Biochemist: The target is a YbaB/EbfC family DNA-binding protein from Streptosporangiaceae: MTTPPPTGDPELDRALAEMAAQTAKFEEVSRLLQETRGRGESAGGQVAVEITPQGSLAALHIDPRAMRLGSKALTEAIVEAYRLAEEDVTGRSFDIARTVTET

The starting nanobody, numbered sequentially, is: QVQLVETGGGSVQAGDSLTLSCAASERTDSILLMGWYRQVPGKEREPVAALTWRSGAANYADSVEGRFTISRDNAKNTMYLRMSSLKPEDTAVYYCAAFVDVDGERISVYWGQGTQVTVSS

The predicted pose of the binder on its target:
């Protein structure tokens, strides 16, 4: 229940409704932040990384042609894609969080 | 609970520089990212700059890129915003924010009280 039942007092009912709306807004933004993923690509799109805001690897894609890079270059490509994904998730999270501000 | 203390705001003239600081209380390993927002009266609060706390990777709004630099000092749990080439359009209340991981299941946002930056022509 996102809104409490009416009490019959208009001033109190308005205050309770406003508090419930603010709580619901915080919960929605928290949920959106938790669901956010950052994406980064490297090696011409042959390597792609997705991460959570916590930095956990949610997905890694390596095009089979990327295996021709050799292990050192492929490793570097994965690290670069991860770095780009960190930038992406930071920007997305930052944009989402601005909607929490009530004043 | 994370408490944020902002300092460094003030009044300056166009072209000047200012550095804002935001000191976070404990829980450095729970902080995922920190950043700065700003708000002009009557407008929505907008993102300015943010960094990923663990790595220091930064993200900037287009309007400030090249002029502002966000950085951190892990030992002091403090984030900085170095603002150079300030313009009257940068006049706003600047808020710091910390994004904190709660038990790996949700992210909470904590806000500072805000510090006024005023840039005169």
């Amino acid at each position: 229940m996102t809104t409490p039942p009416p009490t019959g007092d208009p001033e109190l009912d308005r205050a309770l409704a406003e508090m419930a709306a603010q709580t619901a807004k915080f919960e929605e933004v928290s949920r959106l932040l938790q669901e956010t993923r950052g994406r980064g690509e490297s090696a011409g799109g042959q390597v792609a990384v997705e991460i959570t805001p916590q930095g956990s690897l949610a997905a890694l894609h390596i095009d089979p042609r990327a295996m021709r890079l050799g292990s050192k270059a492929l490793t570097e490509a994965i690290v670069e894609a991860y770095r780009l994904a960190e930038e992406d998730v930071t920007g997305r999270s930052f944009d989402i969080a601005r909607t929490v501000t009530e004043t | 609970q994370v408490q944020l203390v902002e300092t460094g705001g003030g009044s300056v003239q166009a072209g000047d520089s200012l550095t804002l600081s935001c000191a976070a209380s404990e829980r450095t390993d729970s902080i995922l990212l920190m950043g700065w927002y700003r708000q002009v009266p009557g407008k929505e609060r907008e993102p300015v700059a943010a960094l990923t706390w663990r790595s220091g990777a930064a993200n900037y709004a287009d309007s400030v890129e090249g002029r502002f630099t966000i950085s951190r000092d892990n030992a002091k749990n403090t984030m900085y915003l170095r603002m150079s080439s300030l313009k009257p359009e940068d006049t706003a209340v600047y808020y710091c924010a910390a994004f904190v991981d709660v038990d790996g299941e949700r992210i909470s946002v904590y806000w500072g009280q805000g510090t006024q930056v005023t840039v005169s022509s």

Structural biologist: All structures and outcomes here come from computed models and their interface scores, not from experiments.

Biochemist: What does mutating the nanobody's Arg106 to Tyr do?

Structural biologist: Predicted binding is essentially unchanged, so the working design keeps arginine. Either side chain at this CDR3 position only grazes target Ser30 and Gln34.

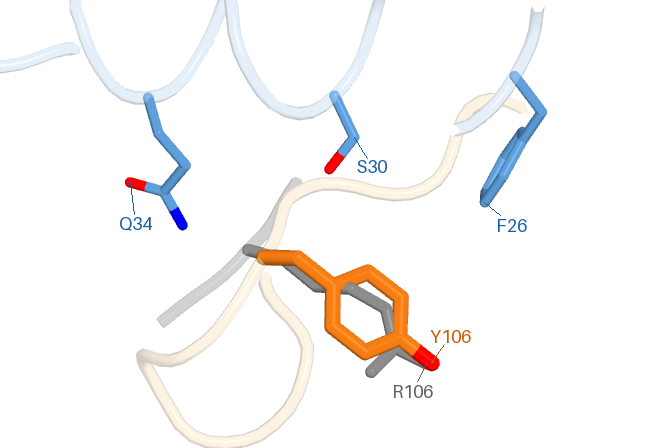
Arg106 to Tyr near target Phe26, Ser30 and Gln34, with the old side chain gray, the new one orange and target residues blue. These views use one predicted model apiece and draw its polar contacts as dashes; the description keeps to bonds found in a majority of the models.

Biochemist: And Ser108 to Leu, also in CDR3?

Structural biologist: That is a large predicted gain, and it enters the working design. Serine has no stable contact and leucine merely brushes target Ser30, so the contacts don't explain the size of the effect.

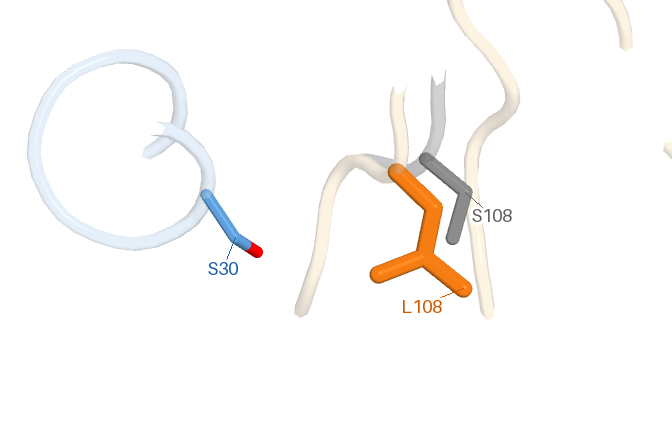
Ser108 to Leu beside target Ser30.

Biochemist: What about Leu33 to Phe, Phe99 to Leu, Asp101 to Thr and Ile107 to Tyr together?

Structural biologist: The variant is far less likely to bind, by the model, and has no reliable placement. The original residues pack against target Thr90, Leu33, Phe94 and Pro53, among others, and Asp101 hydrogen-bonds to target Gln54. Any of the four mutations could be responsible.

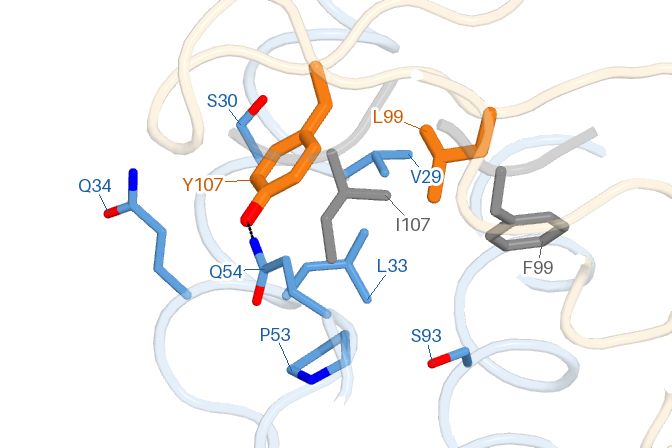
Ile107 to Tyr and Phe99 to Leu near target Ser30, Leu33, Pro53 and Ser93.

Biochemist: How do Leu32 to Met, Thr52 to Ser, Gly104 to Pro and Glu105 to Phe fare?

Structural biologist: They are predicted to impair binding severely, leaving no trustworthy pose. In the working design, Leu32 rests on target Pro53 and Gln54, and Thr52 hydrogen-bonds to target Thr90. Proline might also distort CDR3, but its effect isn't isolated.

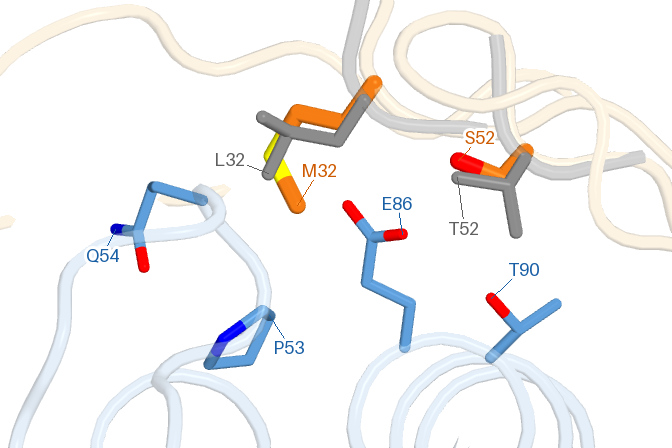
Leu32 to Met and Thr52 to Ser near target Pro53, Gln54, Glu86 and Thr90.

Biochemist: What happens with Ala50 to Leu in CDR2?

Structural biologist: It is level by the score and isn't kept. Leucine retains the contact with target Phe94 and reaches Ala97, but the nanobody shifts. Its Tyr37 leaves target Phe94 and bonds to the Ala97 backbone instead, so the extra bulk seems only to trade contacts.

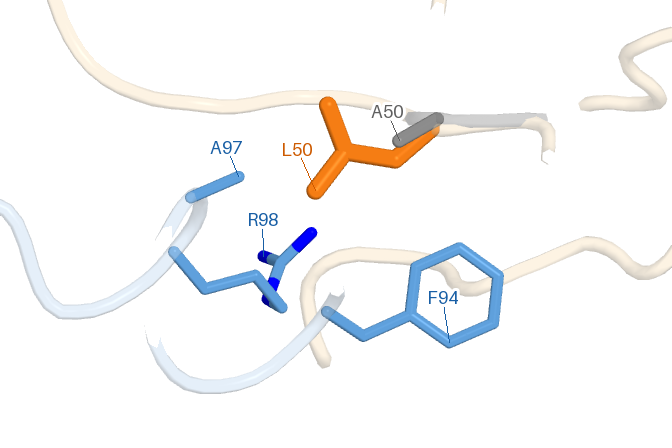
Ala50 to Leu by target Phe94, Ala97 and Arg98, with the old binder overlaid on the new pose.

Biochemist: And Gly104 to Glu?

Structural biologist: That is a predicted loss. Both residues make only glancing contact with target Gln34 and Gln54. The contacts offer no clear cause, though the loop may need glycine's flexibility.

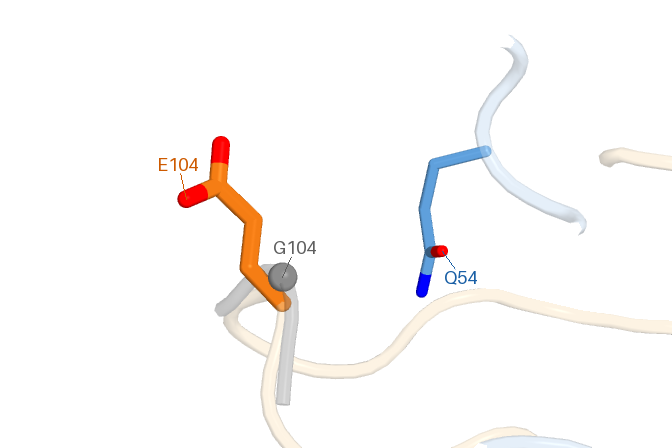
Gly104 to Glu near target Gln54.

Biochemist: The next round pairs Glu105 to Asn with Arg106 to Ser.

Structural biologist: The pair is far inferior by the score, and the model can't place it with confidence. The original residues hardly meet the target, around Ser30 and Gln34, so an effect on loop shape seems likelier than lost contacts.

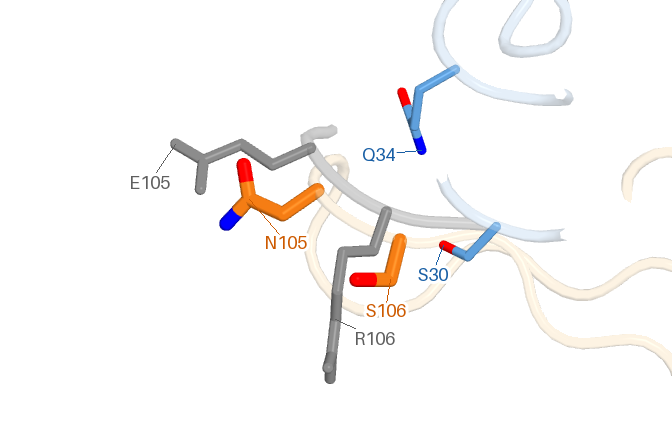
Arg106 to Ser and Glu105 to Asn near target Ser30 and Gln34.

Biochemist: What about the nanobody's Thr52 to Val alone?

Structural biologist: It brings a large predicted loss. Valine has threonine's shape without the hydroxyl, so the hydrogen bond to target Thr90 goes, as does Asp101's bond to target Gln54. It only skims target Glu86 and Thr90, apparently offering too little packing in return.

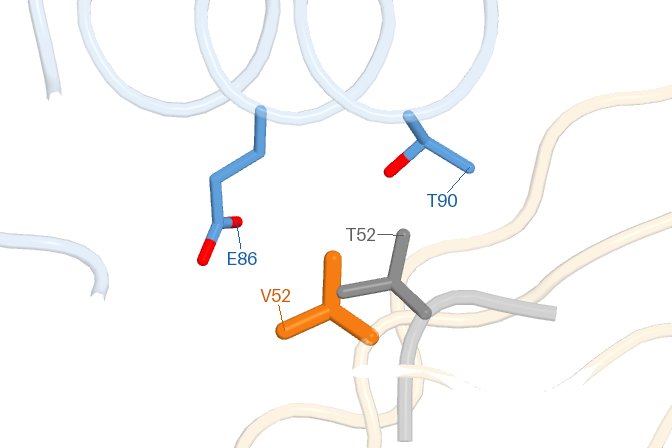
Thr52 to Val beside target Glu86 and Thr90.

Biochemist: And Gly35 to Asp with Ile107 to Ser?

Structural biologist: There is no real predicted change, and neither is kept. Ser107 gives up isoleucine's packing on target Leu33 and Pro53 and its backbone bond to Ser30, but hydrogen-bonds to Gln34. Asp35, in CDR1, just grazes target Ala97. The pose moves, with new contacts perhaps offsetting the old.

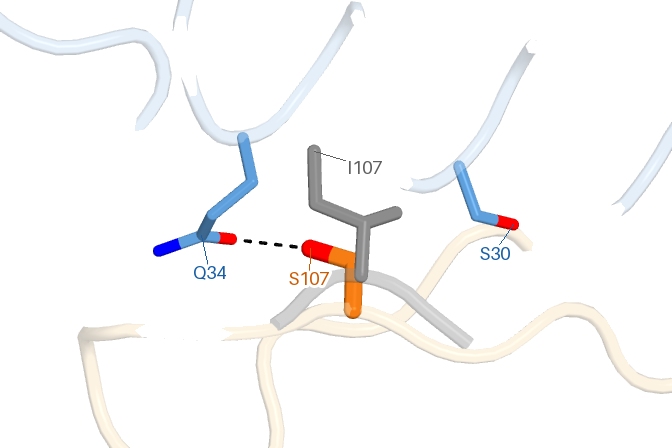
Ile107 to Ser by target Ser30 and Gln34, with the old binder overlaid on the new pose.

Biochemist: How about Ile107 to Leu with Leu108 to Tyr?

Structural biologist: Binding is predicted to be badly impaired, with no dependable pose. Leucine branches differently from isoleucine and may fit target Leu33 and Pro53 poorly, or tyrosine may undo the benefit of Leu108.

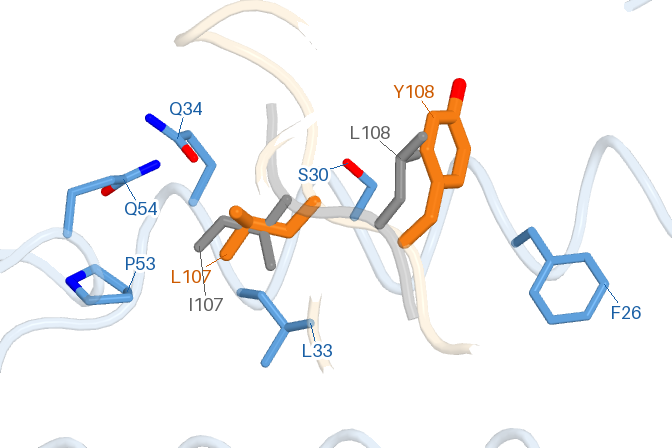
Ile107 to Leu and Leu108 to Tyr near target Ser30, Leu33, Gln34 and Pro53.

Biochemist: What does Ala57 to Val do alongside Arg106 to Tyr?

Structural biologist: The pair is predicted to improve binding, and both join the working design. In CDR2, alanine scarcely reaches target Glu87, whereas valine packs against Arg83, Glu86 and Glu87, presumably along their hydrocarbon stems. Nearby, Asn59 gains packing on target Thr90 and Gly91. Tyr106 stays peripheral and was neutral alone earlier, so valine is the probable source.

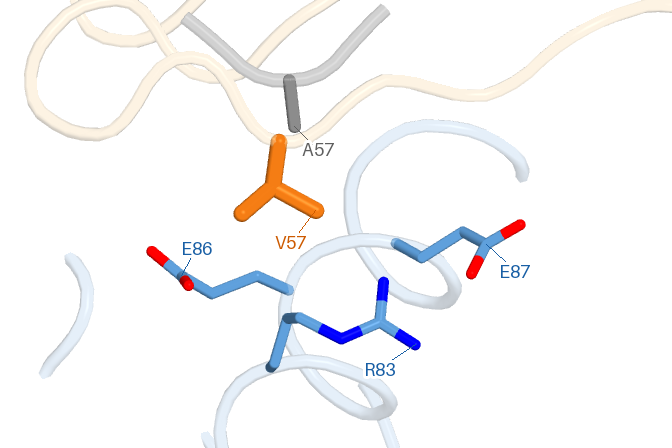
Ala57 to Val against target Arg83, Glu86 and Glu87.

Biochemist: Then Leu33 to Ile, Leu51 to Phe, Ser55 to Tyr and Ile107 to Leu?

Structural biologist: That set is much less likely to bind, by the model, and yields no convincing complex. Tyrosine may be too big to reproduce Ser55's hydrogen bond to target Glu86. Leu107 again features in a large predicted loss, though never on its own.

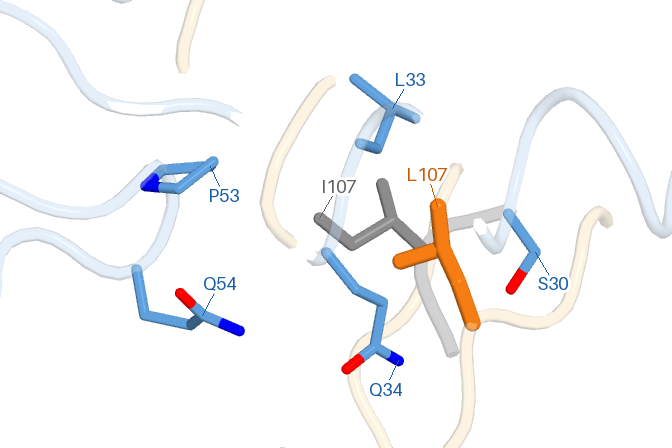
Ile107 to Leu near target Ser30, Leu33, Gln34 and Pro53.

Biochemist: And Leu32 to Ile, Leu51 to Thr, Thr52 to Phe and Glu105 to Val?

Structural biologist: The combination is superior by the score and becomes the working design. Thr52 by now only brushes target Glu86 and Thr90, while phenylalanine packs on Gly55, Glu86 and Val89. The ring may span a gap that valine couldn't, although no variant isolates it. Ile32 still covers target Pro53 and Gln54, Thr51 stays marginal, and position 105 keeps a backbone bond to target Gln34.

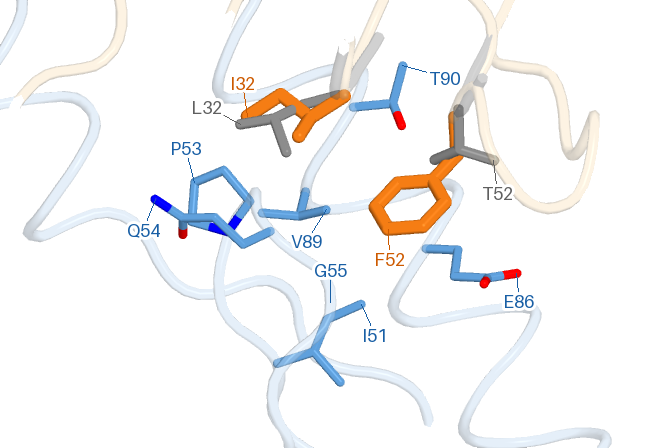
Thr52 to Phe and Leu32 to Ile among target Pro53, Gln54, Gly55, Glu86 and Val89.

Biochemist: What about Gly35 to Pro, Ala58 to Leu, Phe99 to Leu and Leu108 to Ser?

Structural biologist: The predicted loss is large, and no credible pose emerges. The set removes the ring lying against target Leu33, Ser93, Phe94 and Ala97, reverses the earlier mutation at 108 and introduces a rigid proline. Their effects can't be separated.

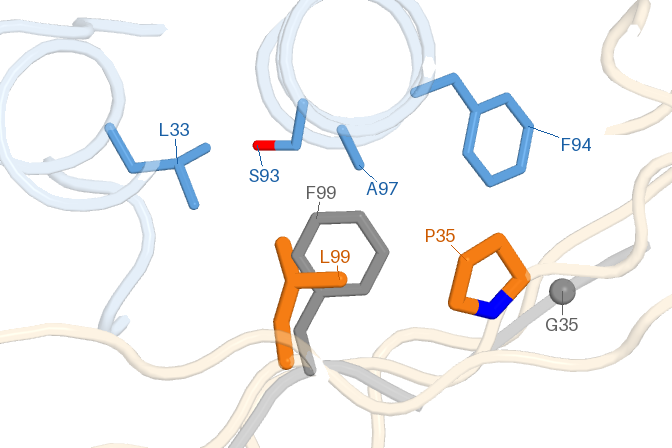
Phe99 to Leu and Gly35 to Pro near target Leu33, Ser93, Phe94 and Ala97.

Biochemist: How do Leu33 to Ile and Asn59 to Leu compare?

Structural biologist: They tie by the score, so the working design stands. Ile33 adds target Phe94 to its contact with Thr90. Leu59 still packs on target Thr90 and Gly91 but loses asparagine's hydrogen bond to the Glu87 backbone. The changes may cancel.

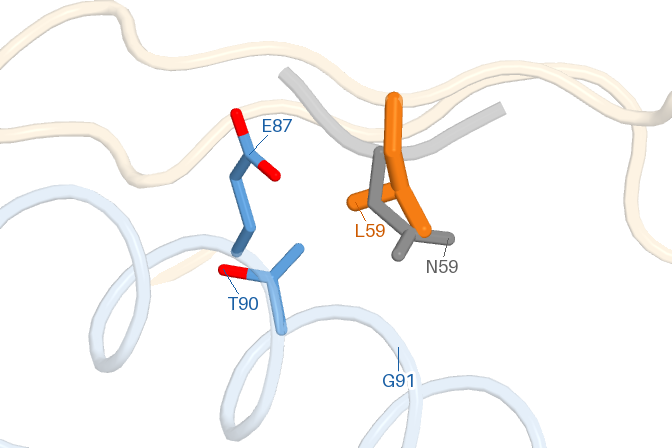
Asn59 to Leu beside target Glu87, Thr90 and Gly91.

Biochemist: And Thr51 to Val with Val105 to Glu?

Structural biologist: Predicted binding stays about the same, and neither is adopted. Position 51 remains at the fringe of target Thr90. Position 105 bonds to target Gln34 through its backbone, which either residue can do.

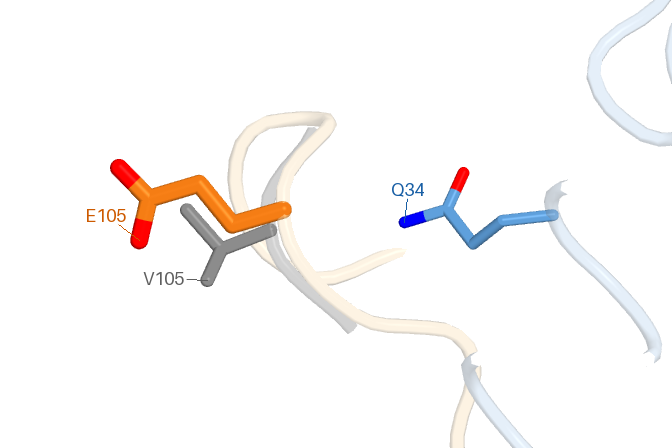
Val105 to Glu near target Gln34.

Biochemist: What happens with Phe52 to Tyr, Asp101 to Glu, Tyr106 to Arg and Leu108 to Thr?

Structural biologist: The variant is inferior by the score. Tyr52 adds hydrogen bonds to the backbone of target Pro53 and Gly55, Glu101 keeps the bond to Gln54, and the backbone bond to Gln34 passes from nanobody position 105 to 106. Neither residue at 108 has a lasting contact. Losing leucine there is a plausible cause, given its earlier effect, but the contacts don't settle it.

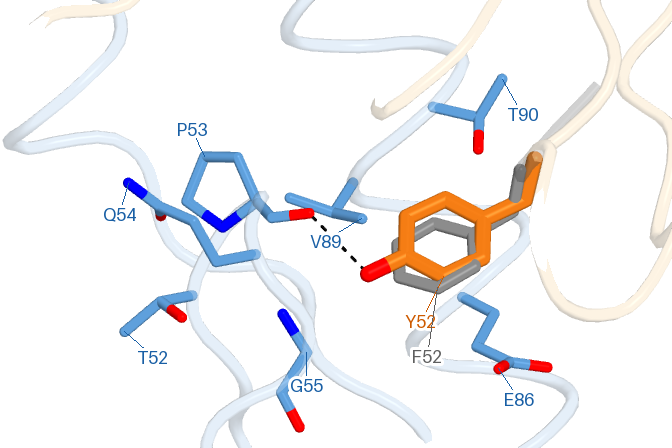
Phe52 to Tyr among target Pro53, Gly55, Glu86 and Val89.

Biochemist: And Leu33 to Gln, Thr51 to Trp, Val57 to Lys and Asn59 to Gln?

Structural biologist: They are predicted to impair binding greatly. Gln33 adds hydrogen bonds to target Ser93 and the Pro53 backbone, and Trp51 stays marginal. However, Lys57 loses valine's packing on target Arg83, Glu86 and Glu87, and Gln59 no longer packs on Gly91. The polar bonds seemingly don't compensate.

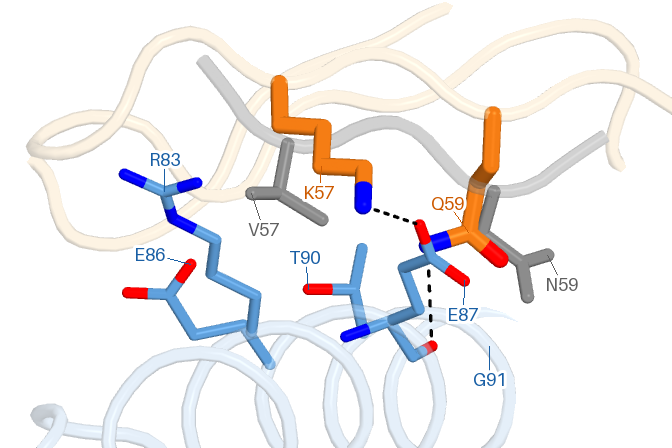
Asn59 to Gln and Val57 to Lys near target Arg83, Glu86, Glu87, Thr90 and Gly91.

Biochemist: Which design comes out best overall?

Structural biologist: The one carrying Ile32, Thr51, Phe52, Val57, Val105, Tyr106 and Leu108. It is far superior to the start by the score, with a confidently predicted interface: QVQLVETGGGSVQAGDSLTLSCAASERTDSIILMGWYRQVPGKEREPVAATFWRSGVANYADSVEGRFTISRDNAKNTMYLRMSSLKPEDTAVYYCAAFVDVDGVYILVYWGQGTQVTVSS

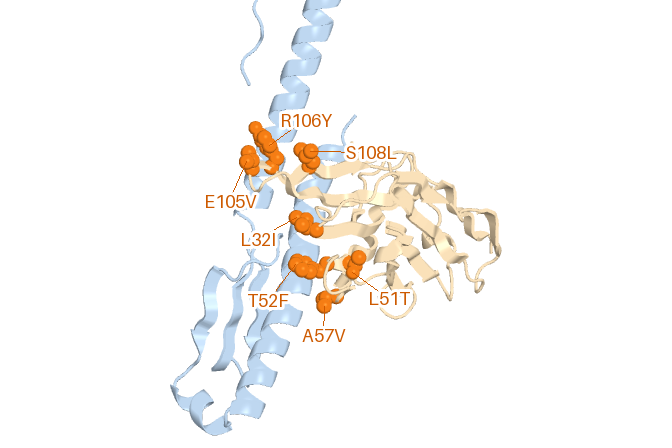
The final complex, with the target pale blue, the binder pale orange and side chains that differ from the start as orange spheres.

Biochemist: So what does this target want from a binder?

Structural biologist: The predictions favor nonpolar packing along its helical stretch from Arg83 to Arg98. The nanobody supplies compact Val57 against target Arg83, Glu86 and Glu87, aromatic Phe52 against Val89, Leu33 against Thr90, and Tyr37, Pro47, Ala50 and Phe99 around Phe94. Its branched Ile32 and Ile107 cover the target's Pro53 loop, with Ile107 also reaching the Ser30 helix.

Short polar side chains complete the modelled interface: Ser55, Asn59 and Asp101 bond to target Glu86, the Glu87 backbone and Gln54, respectively. The predictions also favor leucine at 108 and glycine at 104, for reasons the contacts leave open, while 51 and 105 tolerate some variation.

They argue against valine at 52 and glutamate at 104. Leucine at 99 or 107, lysine at 57 and added prolines are suspect, though seen only in combinations. Extra hydrogen bonds don't guarantee a predicted gain.